Target, adenosylcobinamide kinase from Bacillaceae: MHFILGGAFNGKHEWVKKEYDHLTWYSAYKKDSLPEKLPGDKVIAIEGIERWIREYILENEQIDAVCERFQKRIDTWMEWEQETNGTVVVIGTEVGKGIVPMNEQDRSFRDACGYIYQYLTEKAAIVDQIWYGIPQRLKEELT

Starting minibinder: QTFEEEFEEYMKAHKEIEKLAKKAAKEGNKELMEELKDLDQEAFSRIYPYYMKGEFDEFLENN

Backbone model:
Amino acid sequence: MHFILGGAFNGKHEWVKKEYDHLTWYSAYKKDSLPEKLPGDKVIAIEGIERWIREYILENEQIDAVCERFQKRIDTWMEWEQETNGTVVVIGTEVGKGIVPMNEQDRSFRDACGYIYQYLTEKAAIVDQIWYGIPQRLKEELT
Amino acid sequence: QTFEEEFEEYMKAHKEIEKLAKKAAKEGNKELMEELKDLDQEAFSRIYPYYMKGEFDEFLENN
């Protein structure tokens, strides 16, 4: 699994597109559903994970339930990688650092992103942070 | 101010910070890079309410 994070408007999509020859894209920004069953393609990109997190928080799901939902889904994507020898690329926008939450839902969203991004960082073999189109390798597991 | 006006102000600040961040990266100045990221996030706070509403999701998809 390859986890990409970075600020809004920092070229994460274009960077991932250049790193992989052929990608099947799922995007929360295009109102795709959070993918459950992945197709038999070689590389799957899952973009805008923070937007699906936001949708569940705004529907008044408790933060623990939201985190468990995403952790289980991430585990399913990792199982798919092992079964197919494919690659899942997860892309999340870093939001909320230095921003004071205006209400309880904003706080829950920030906290849920924090927990889920930490889980992705622990489970992903490769983690890159993209700011200004500049990659910084935060994690790389050698196989 | 309107969403469009606040978004334009953020993007202007973001582009200026990008210039400085590229210099900091070339020089290996990690401390300045983190300061510039913090300044970018502070500027983003003005458009954060519009971001939470999804008013510019198409722009995020391509960036």

Nothing here was measured; all structures and effects on binding are a model's predictions.

## Step 1

Problem: Does the K22L+Q41L variant enhance predicted binding to the target?

Solution: No, predicted binding is essentially unaltered, and the starting design remains the reference. In binder helix 1, Leu22 rests against target Ile134, which lysine only grazed. In helix 2, Leu41 keeps target Trp131 and adds Lys97. Contacts lost elsewhere, including one with target Val95, may offset these gains.

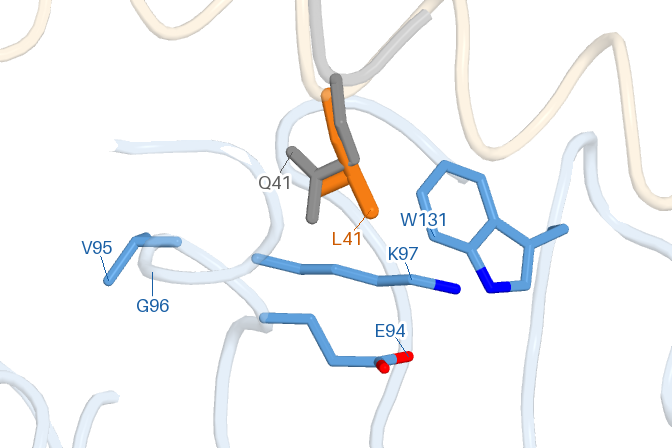
Q41L near target Lys97 and Trp131, with the old side chain gray, the new one orange and target residues blue. The close-ups each come from a single predicted structure, whose polar contacts are dashed; a bond that most other predictions lack is treated as absent in the text.

## Step 2

Problem: Does M11S+K37Q make this binder stickier in the model?

Solution: No, it is predicted to be about equally sticky, so the reference stays. Binder Ser11 gives up methionine's contact with target Phe9, while Gln37 meets target Trp131 as lysine did. New contacts from binder Ala21 and Met33 to that tryptophan may compensate.

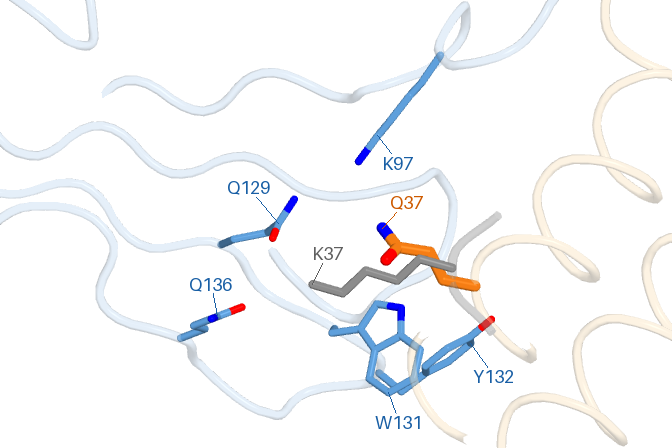
K37Q beside target Trp131 and Tyr132.

## Step 3

Problem: Is H14A+Y51G likely to make the binder stickier?

Solution: No, it is predicted to be far less sticky, and both replacements are dropped. In the reference, His14 in helix 1 touches target Phe9 and Tyr132 and hydrogen-bonds to the Phe9 backbone. Binder Tyr51 in helix 2 hydrogen-bonds to target Glu50 and touches Val95. The variant cannot be placed reliably, which suggests that one or both side chains anchor the binder.

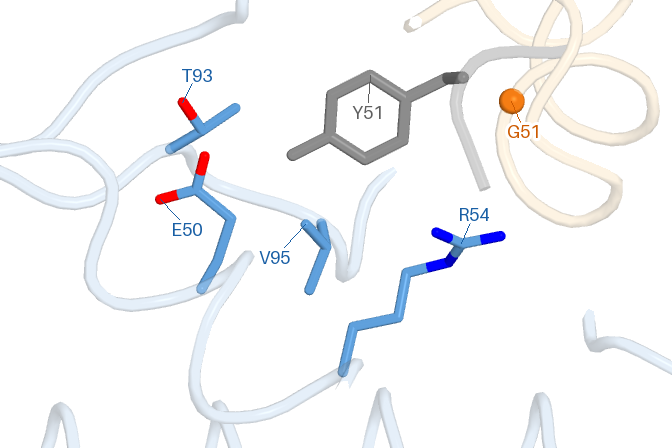
Y51G among target Glu50, Arg54, Thr93 and Val95.

## Step 4

Problem: Does E18A+K37R+F44I+F59L enhance computed binding?

Solution: No, it reduces computed binding, and the reference stands. Binder Ala18, Arg37 and Leu59 retain target Tyr132, Trp131 and Phe9, respectively. Ile44 in helix 2 hardly reaches target Ala8, where phenylalanine sat. Losing aromatic bulk may hurt, but no replacement is tested alone.

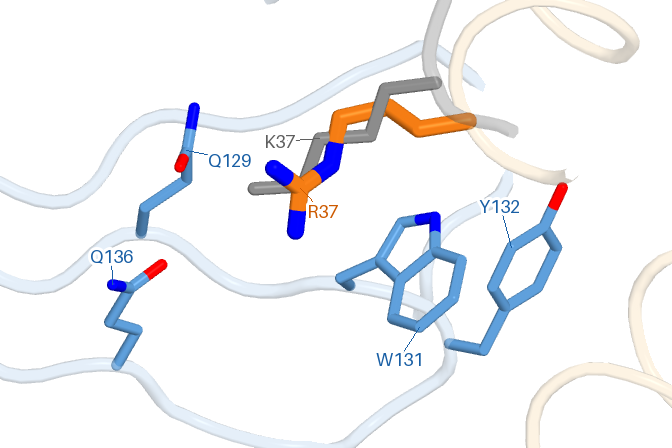
K37R near target Trp131 and Tyr132.

## Step 5

Problem: Does A25H+Y51F make the modelled binder stickier?

Solution: Yes, it is predicted to be stickier and becomes the reference. His25 in helix 1 reaches target Ile134, which alanine scarcely met. Binder Phe51 loses the hydroxyl's hydrogen bond to target Glu50 but nestles among Glu50, Arg54, Val95 and Phe109. Fuller packing at either site could explain the gain.

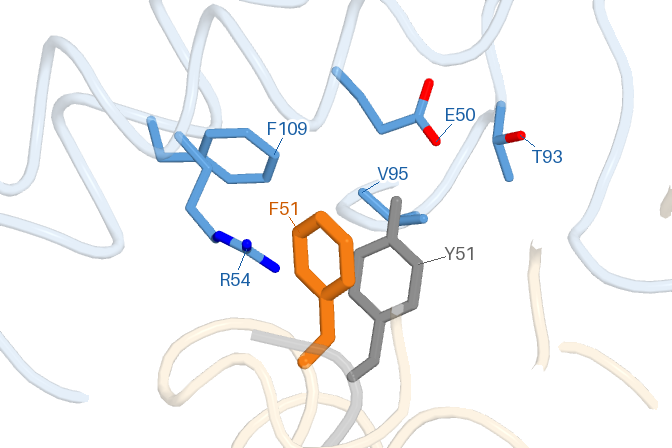
Y51F among target Glu50, Arg54, Val95 and Phe109.

## Step 6

Problem: Is F51H+E61Q likely to make the binder stickier?

Solution: No, it is expected to be less sticky and is set aside. Binder His51, smaller and more polar, holds none of phenylalanine's contacts steadily. In helix 3, Gln61 trades a salt bridge with target Lys30 for a hydrogen bond to the Tyr29 backbone. The vacated site around target Val95 seems the likelier cost.

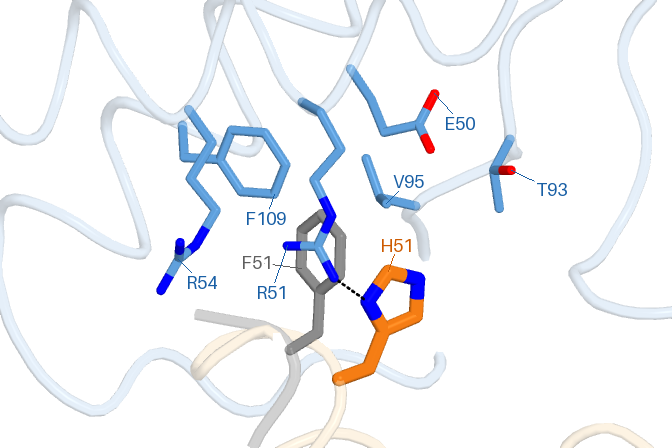
F51H near target Glu50, Arg54, Val95 and Phe109.

## Step 7

Problem: Does E18V+H25V enhance predicted binding?

Solution: No, predicted binding falls, so neither replacement is kept. Binder Val18 still meets target Tyr132, and Val25 still meets target Ile134, although binder Asp40 loses target Trp131. These contacts explain little; valine's poor fit in helices might unsettle helix 1.

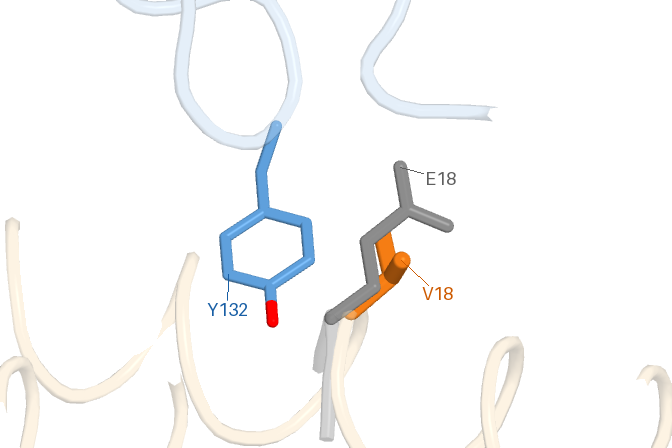
E18V beside target Tyr132.

## Step 8

Problem: Does I17L+K37V+E61A+N63S make this binder stickier in the model?

Solution: Yes, it is computed to be stickier, and all four replacements enter the reference. Binder Leu17 and Val37 preserve contacts with target Tyr132 and Trp131, respectively, while Ala61 forfeits the salt bridge to target Lys30. At the binder's tail, Ser63 stays against target Phe9 and adds backbone-to-backbone hydrogen bonds with Asn10, Gly11 and Lys12. This pairing may outweigh the lost bridge.

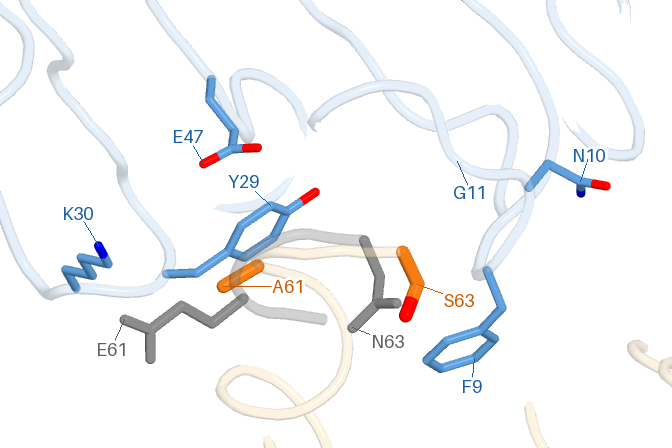
N63S and E61A near target Phe9, Asn10, Gly11, Tyr29 and Lys30.

## Step 9

Problem: Is H14T+H25Y+M52F+A61H likely to make the binder stickier?

Solution: No, the prediction is less sticky, and the reference holds. Binder Phe52 extends methionine's contacts to target Leu58, Met102 and Asp106, Tyr25 keeps target Ile134, and His61 reaches target Lys30. However, binder Thr14 loses histidine's packing and hydrogen bond with target Phe9, and binder Asp40 no longer hydrogen-bonds to target Tyr132. Those losses may matter more than the added surface.

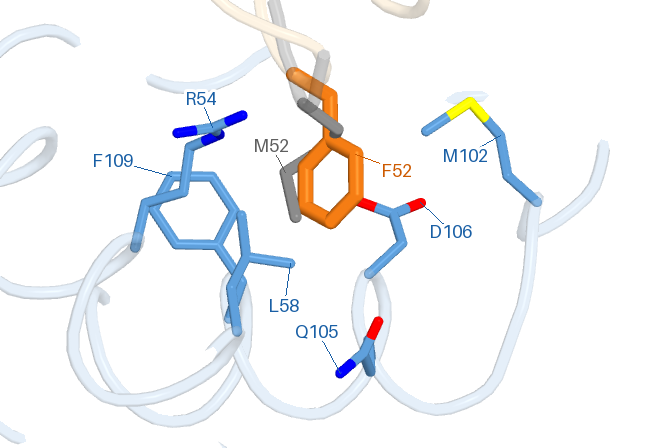
M52F among target Arg54, Leu58, Met102, Asp106 and Phe109.

## Step 10

Problem: Does Y10Q+E18A+A21S+Q41H enhance modelled binding?

Solution: No, it reduces modelled binding and is discarded. In helix 1, Gln10 lets go of target Phe9, Ala18 keeps target Tyr132, and Ser21 gains a hydrogen bond to target Trp131. Binder His41 retains target Lys97 but loses Trp131. The new polar bond may not repay the lost packing against aromatic rings.

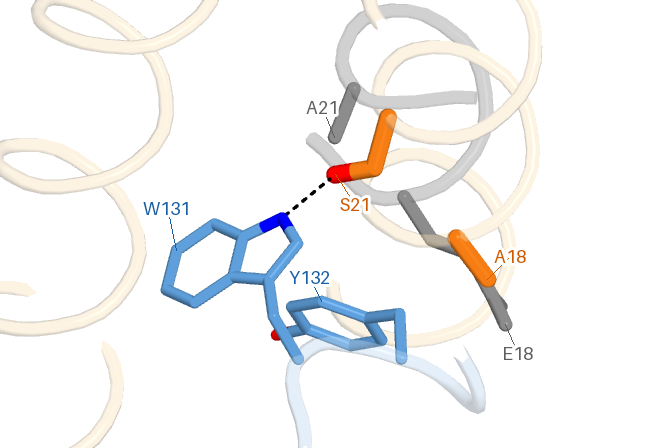
A21S and E18A beside target Trp131 and Tyr132.

## Step 11

Problem: Does F44I+F51A make the modelled binder stickier?

Solution: No, it is predicted to be far less sticky, so both phenylalanines stay. Binder Ile44 loses target Val95 and only skims Ala8 and Phe9. Binder Ala51 withdraws from target Glu50, Val95 and Phe109, merely brushing Arg54. Removing both rings from helix 2 probably leaves the nonpolar patch around Val95 poorly covered.

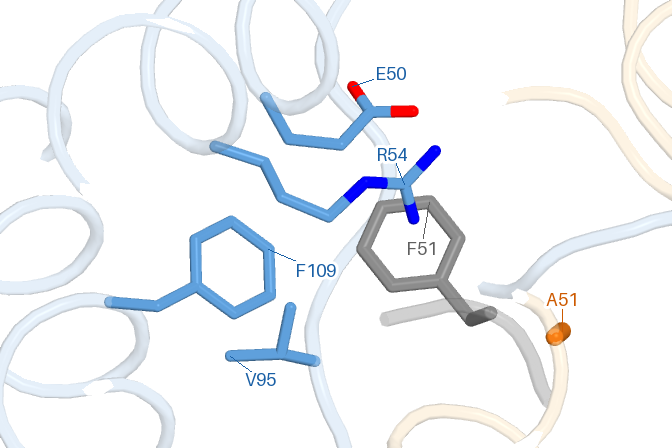
F51A near target Glu50, Arg54, Val95 and Phe109.

## Step 12

Problem: Is H25D+M52E likely to make the binder stickier?

Solution: No, it is expected to be less sticky, leaving the reference unchanged. Binder Asp25 still touches target Ile134. Glu52 in helix 2 forms a salt bridge with target Arg54 but loses methionine's contact with Phe109. Pulling a charge out of water is costly, so the bridge may be a poor exchange for nonpolar contact.

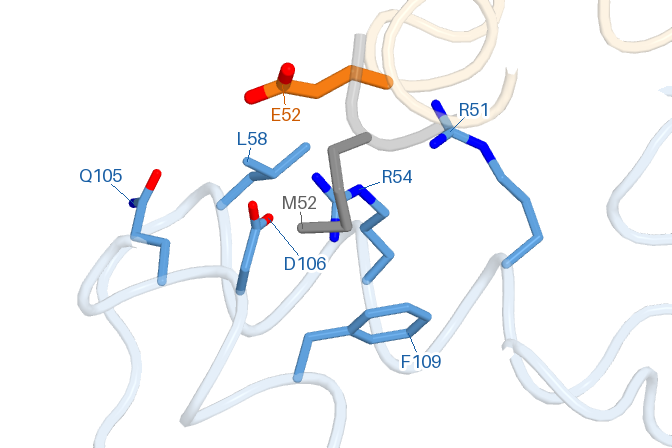
M52E near target Arg51, Arg54 and Phe109.

## Step 13

Problem: Does A21G+M33F enhance predicted binding?

Solution: Yes, predicted binding improves, giving a new reference. Phe33 in helix 2 lies against target Trp131, Tyr132 and Ile134, a patch methionine only grazed. Gly21 in helix 1 largely gives up target Tyr132, but binder Lys22 and the Leu36 backbone now engage it. Glycine may make room for the ring, though the two effects are not separated.

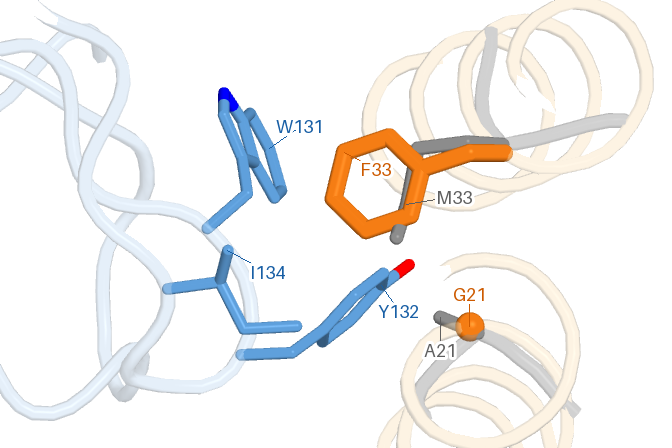
M33F and A21G beside target Trp131, Tyr132 and Ile134.

## Step 14

Problem: Does M52L+F56L make this binder stickier in the model?

Solution: Yes, it is computed to be stickier, and both replacements carry forward. Binder Leu52 keeps target Arg54 and Phe109, and the backbones of binder Phe51 and Leu52 now hydrogen-bond to target Arg51, while Phe51 leaves Arg54. Binder Asp38 gains a salt bridge with target Lys97. Leu56 in helix 3, like its predecessor, scarcely meets target Phe9, so the gain may reflect a reseating of helix 2.

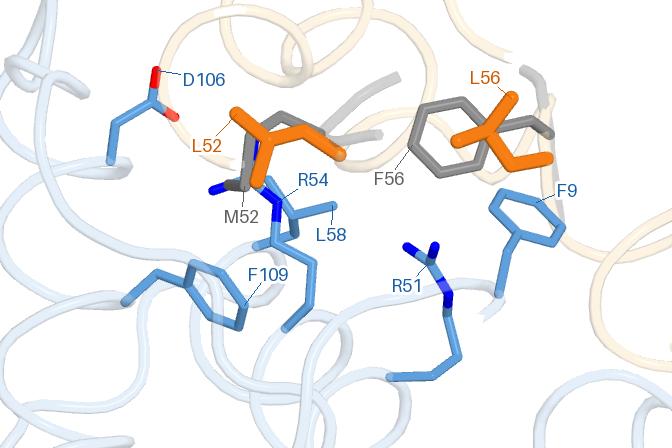
M52L and F56L with target Phe9, Arg51, Arg54 and Phe109.

## Step 15

Problem: Is L17Q+E18T likely to make the binder stickier?

Solution: No, predicted stickiness is about unchanged, and the reference stays. Gln17 in helix 1 meets target Tyr132 more fully than leucine did, and Thr18 maintains its contact there. Binder His14 loses that ring and Asp40 its hydrogen bond to it, perhaps cancelling the benefit.

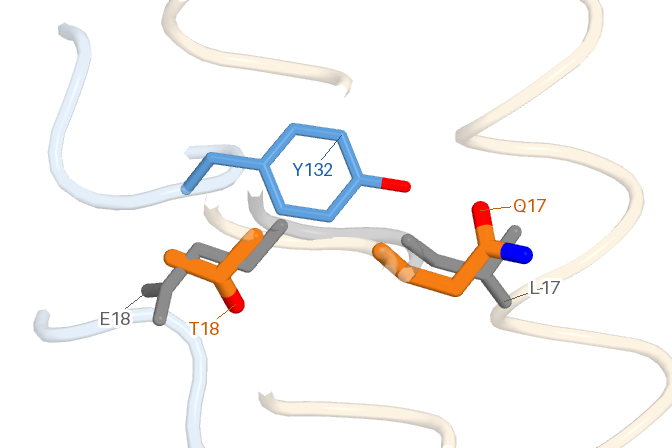
E18T and L17Q beside target Tyr132.

## Step 16

Problem: Does F7W+F51Y enhance computed binding?

Solution: No, it reduces computed binding and is not kept. Trp7 in helix 1 still touches target Phe9, but binder Met11 no longer does. Binder Tyr51 regains the hydrogen bond to target Glu50 while losing Thr93 and a backbone bond to Arg51. With step 5, this suggests that the site prefers phenylalanine, although the bulkier Trp7 could also be responsible.

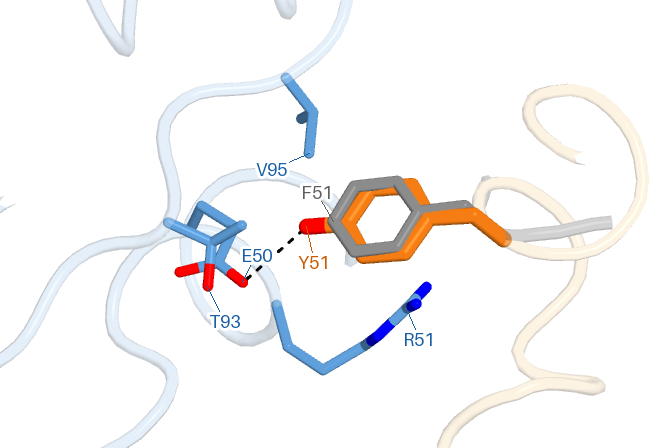
F51Y among target Glu50, Arg51, Thr93 and Val95.

## Step 17

Problem: Does K22V+H25D make the modelled binder stickier?

Solution: No, it is predicted to be about equally sticky, so the reference stands. Binder Val22 draws back from target Tyr132, while Asp25 keeps target Ile134. Aspartate's apparent tolerance here hints that M52E caused the decline in step 12.

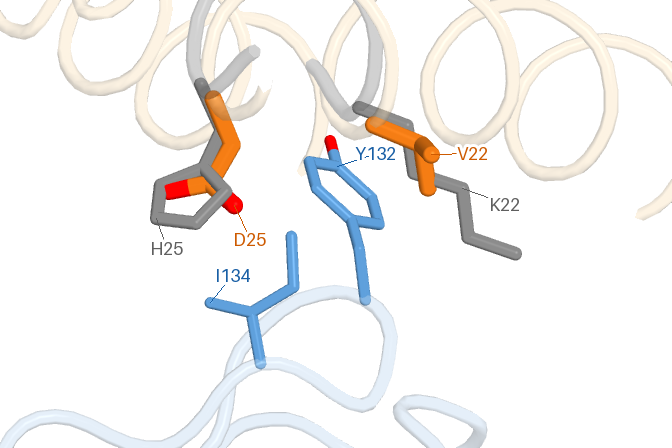
K22V and H25D near target Tyr132 and Ile134.

## What the predictions favor

The best design, from step 14, is predicted to bind far better than the start, with a confidently modelled interface: QTFEEEFEEYMKAHKELEKLGKKAHKEGNKELFEELVDLDQEAFSRIYPYFLKGELDEFLANS

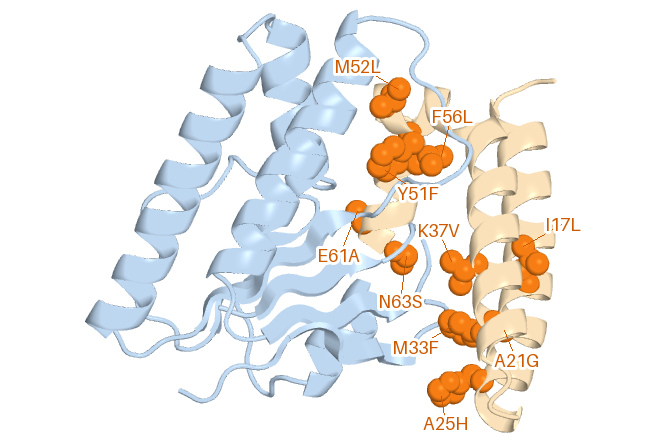
The final complex, with the target pale blue, the binder pale orange and side chains that differ from the start as orange spheres.

This design carries I17L+A21G+A25H+M33F+K37V+Y51F+M52L+F56L+E61A+N63S. Because replacements always come in groups, preferences at single positions are inferences.

The predictions favor nonpolar side chains along binder helix 2: Phe51 against target Glu50, Thr93 and Val95; Phe44 against target Ala8; Tyr48, never varied, over target Val95 and Ile99; and Leu52 against target Arg54 and Phe109. Binder Phe33, paired with a small Gly21, covers target Trp131, Tyr132 and Ile134.

They also favor surrounding target Phe9 with binder Phe7, Tyr10, His14 and Phe59, with the histidine hydrogen-bonding to its backbone. Binder Asp38 and Asp57 supply salt bridges to target Lys97 and Arg51, respectively, whereas the bridge to target Lys30 appears dispensable.

The predictions argue against small or polar residues at binder position 51, isoleucine at 44, glutamate at 52, and removing the rings at 10 or 14. A new hydrogen bond or salt bridge seldom appears to repay the loss of this packing.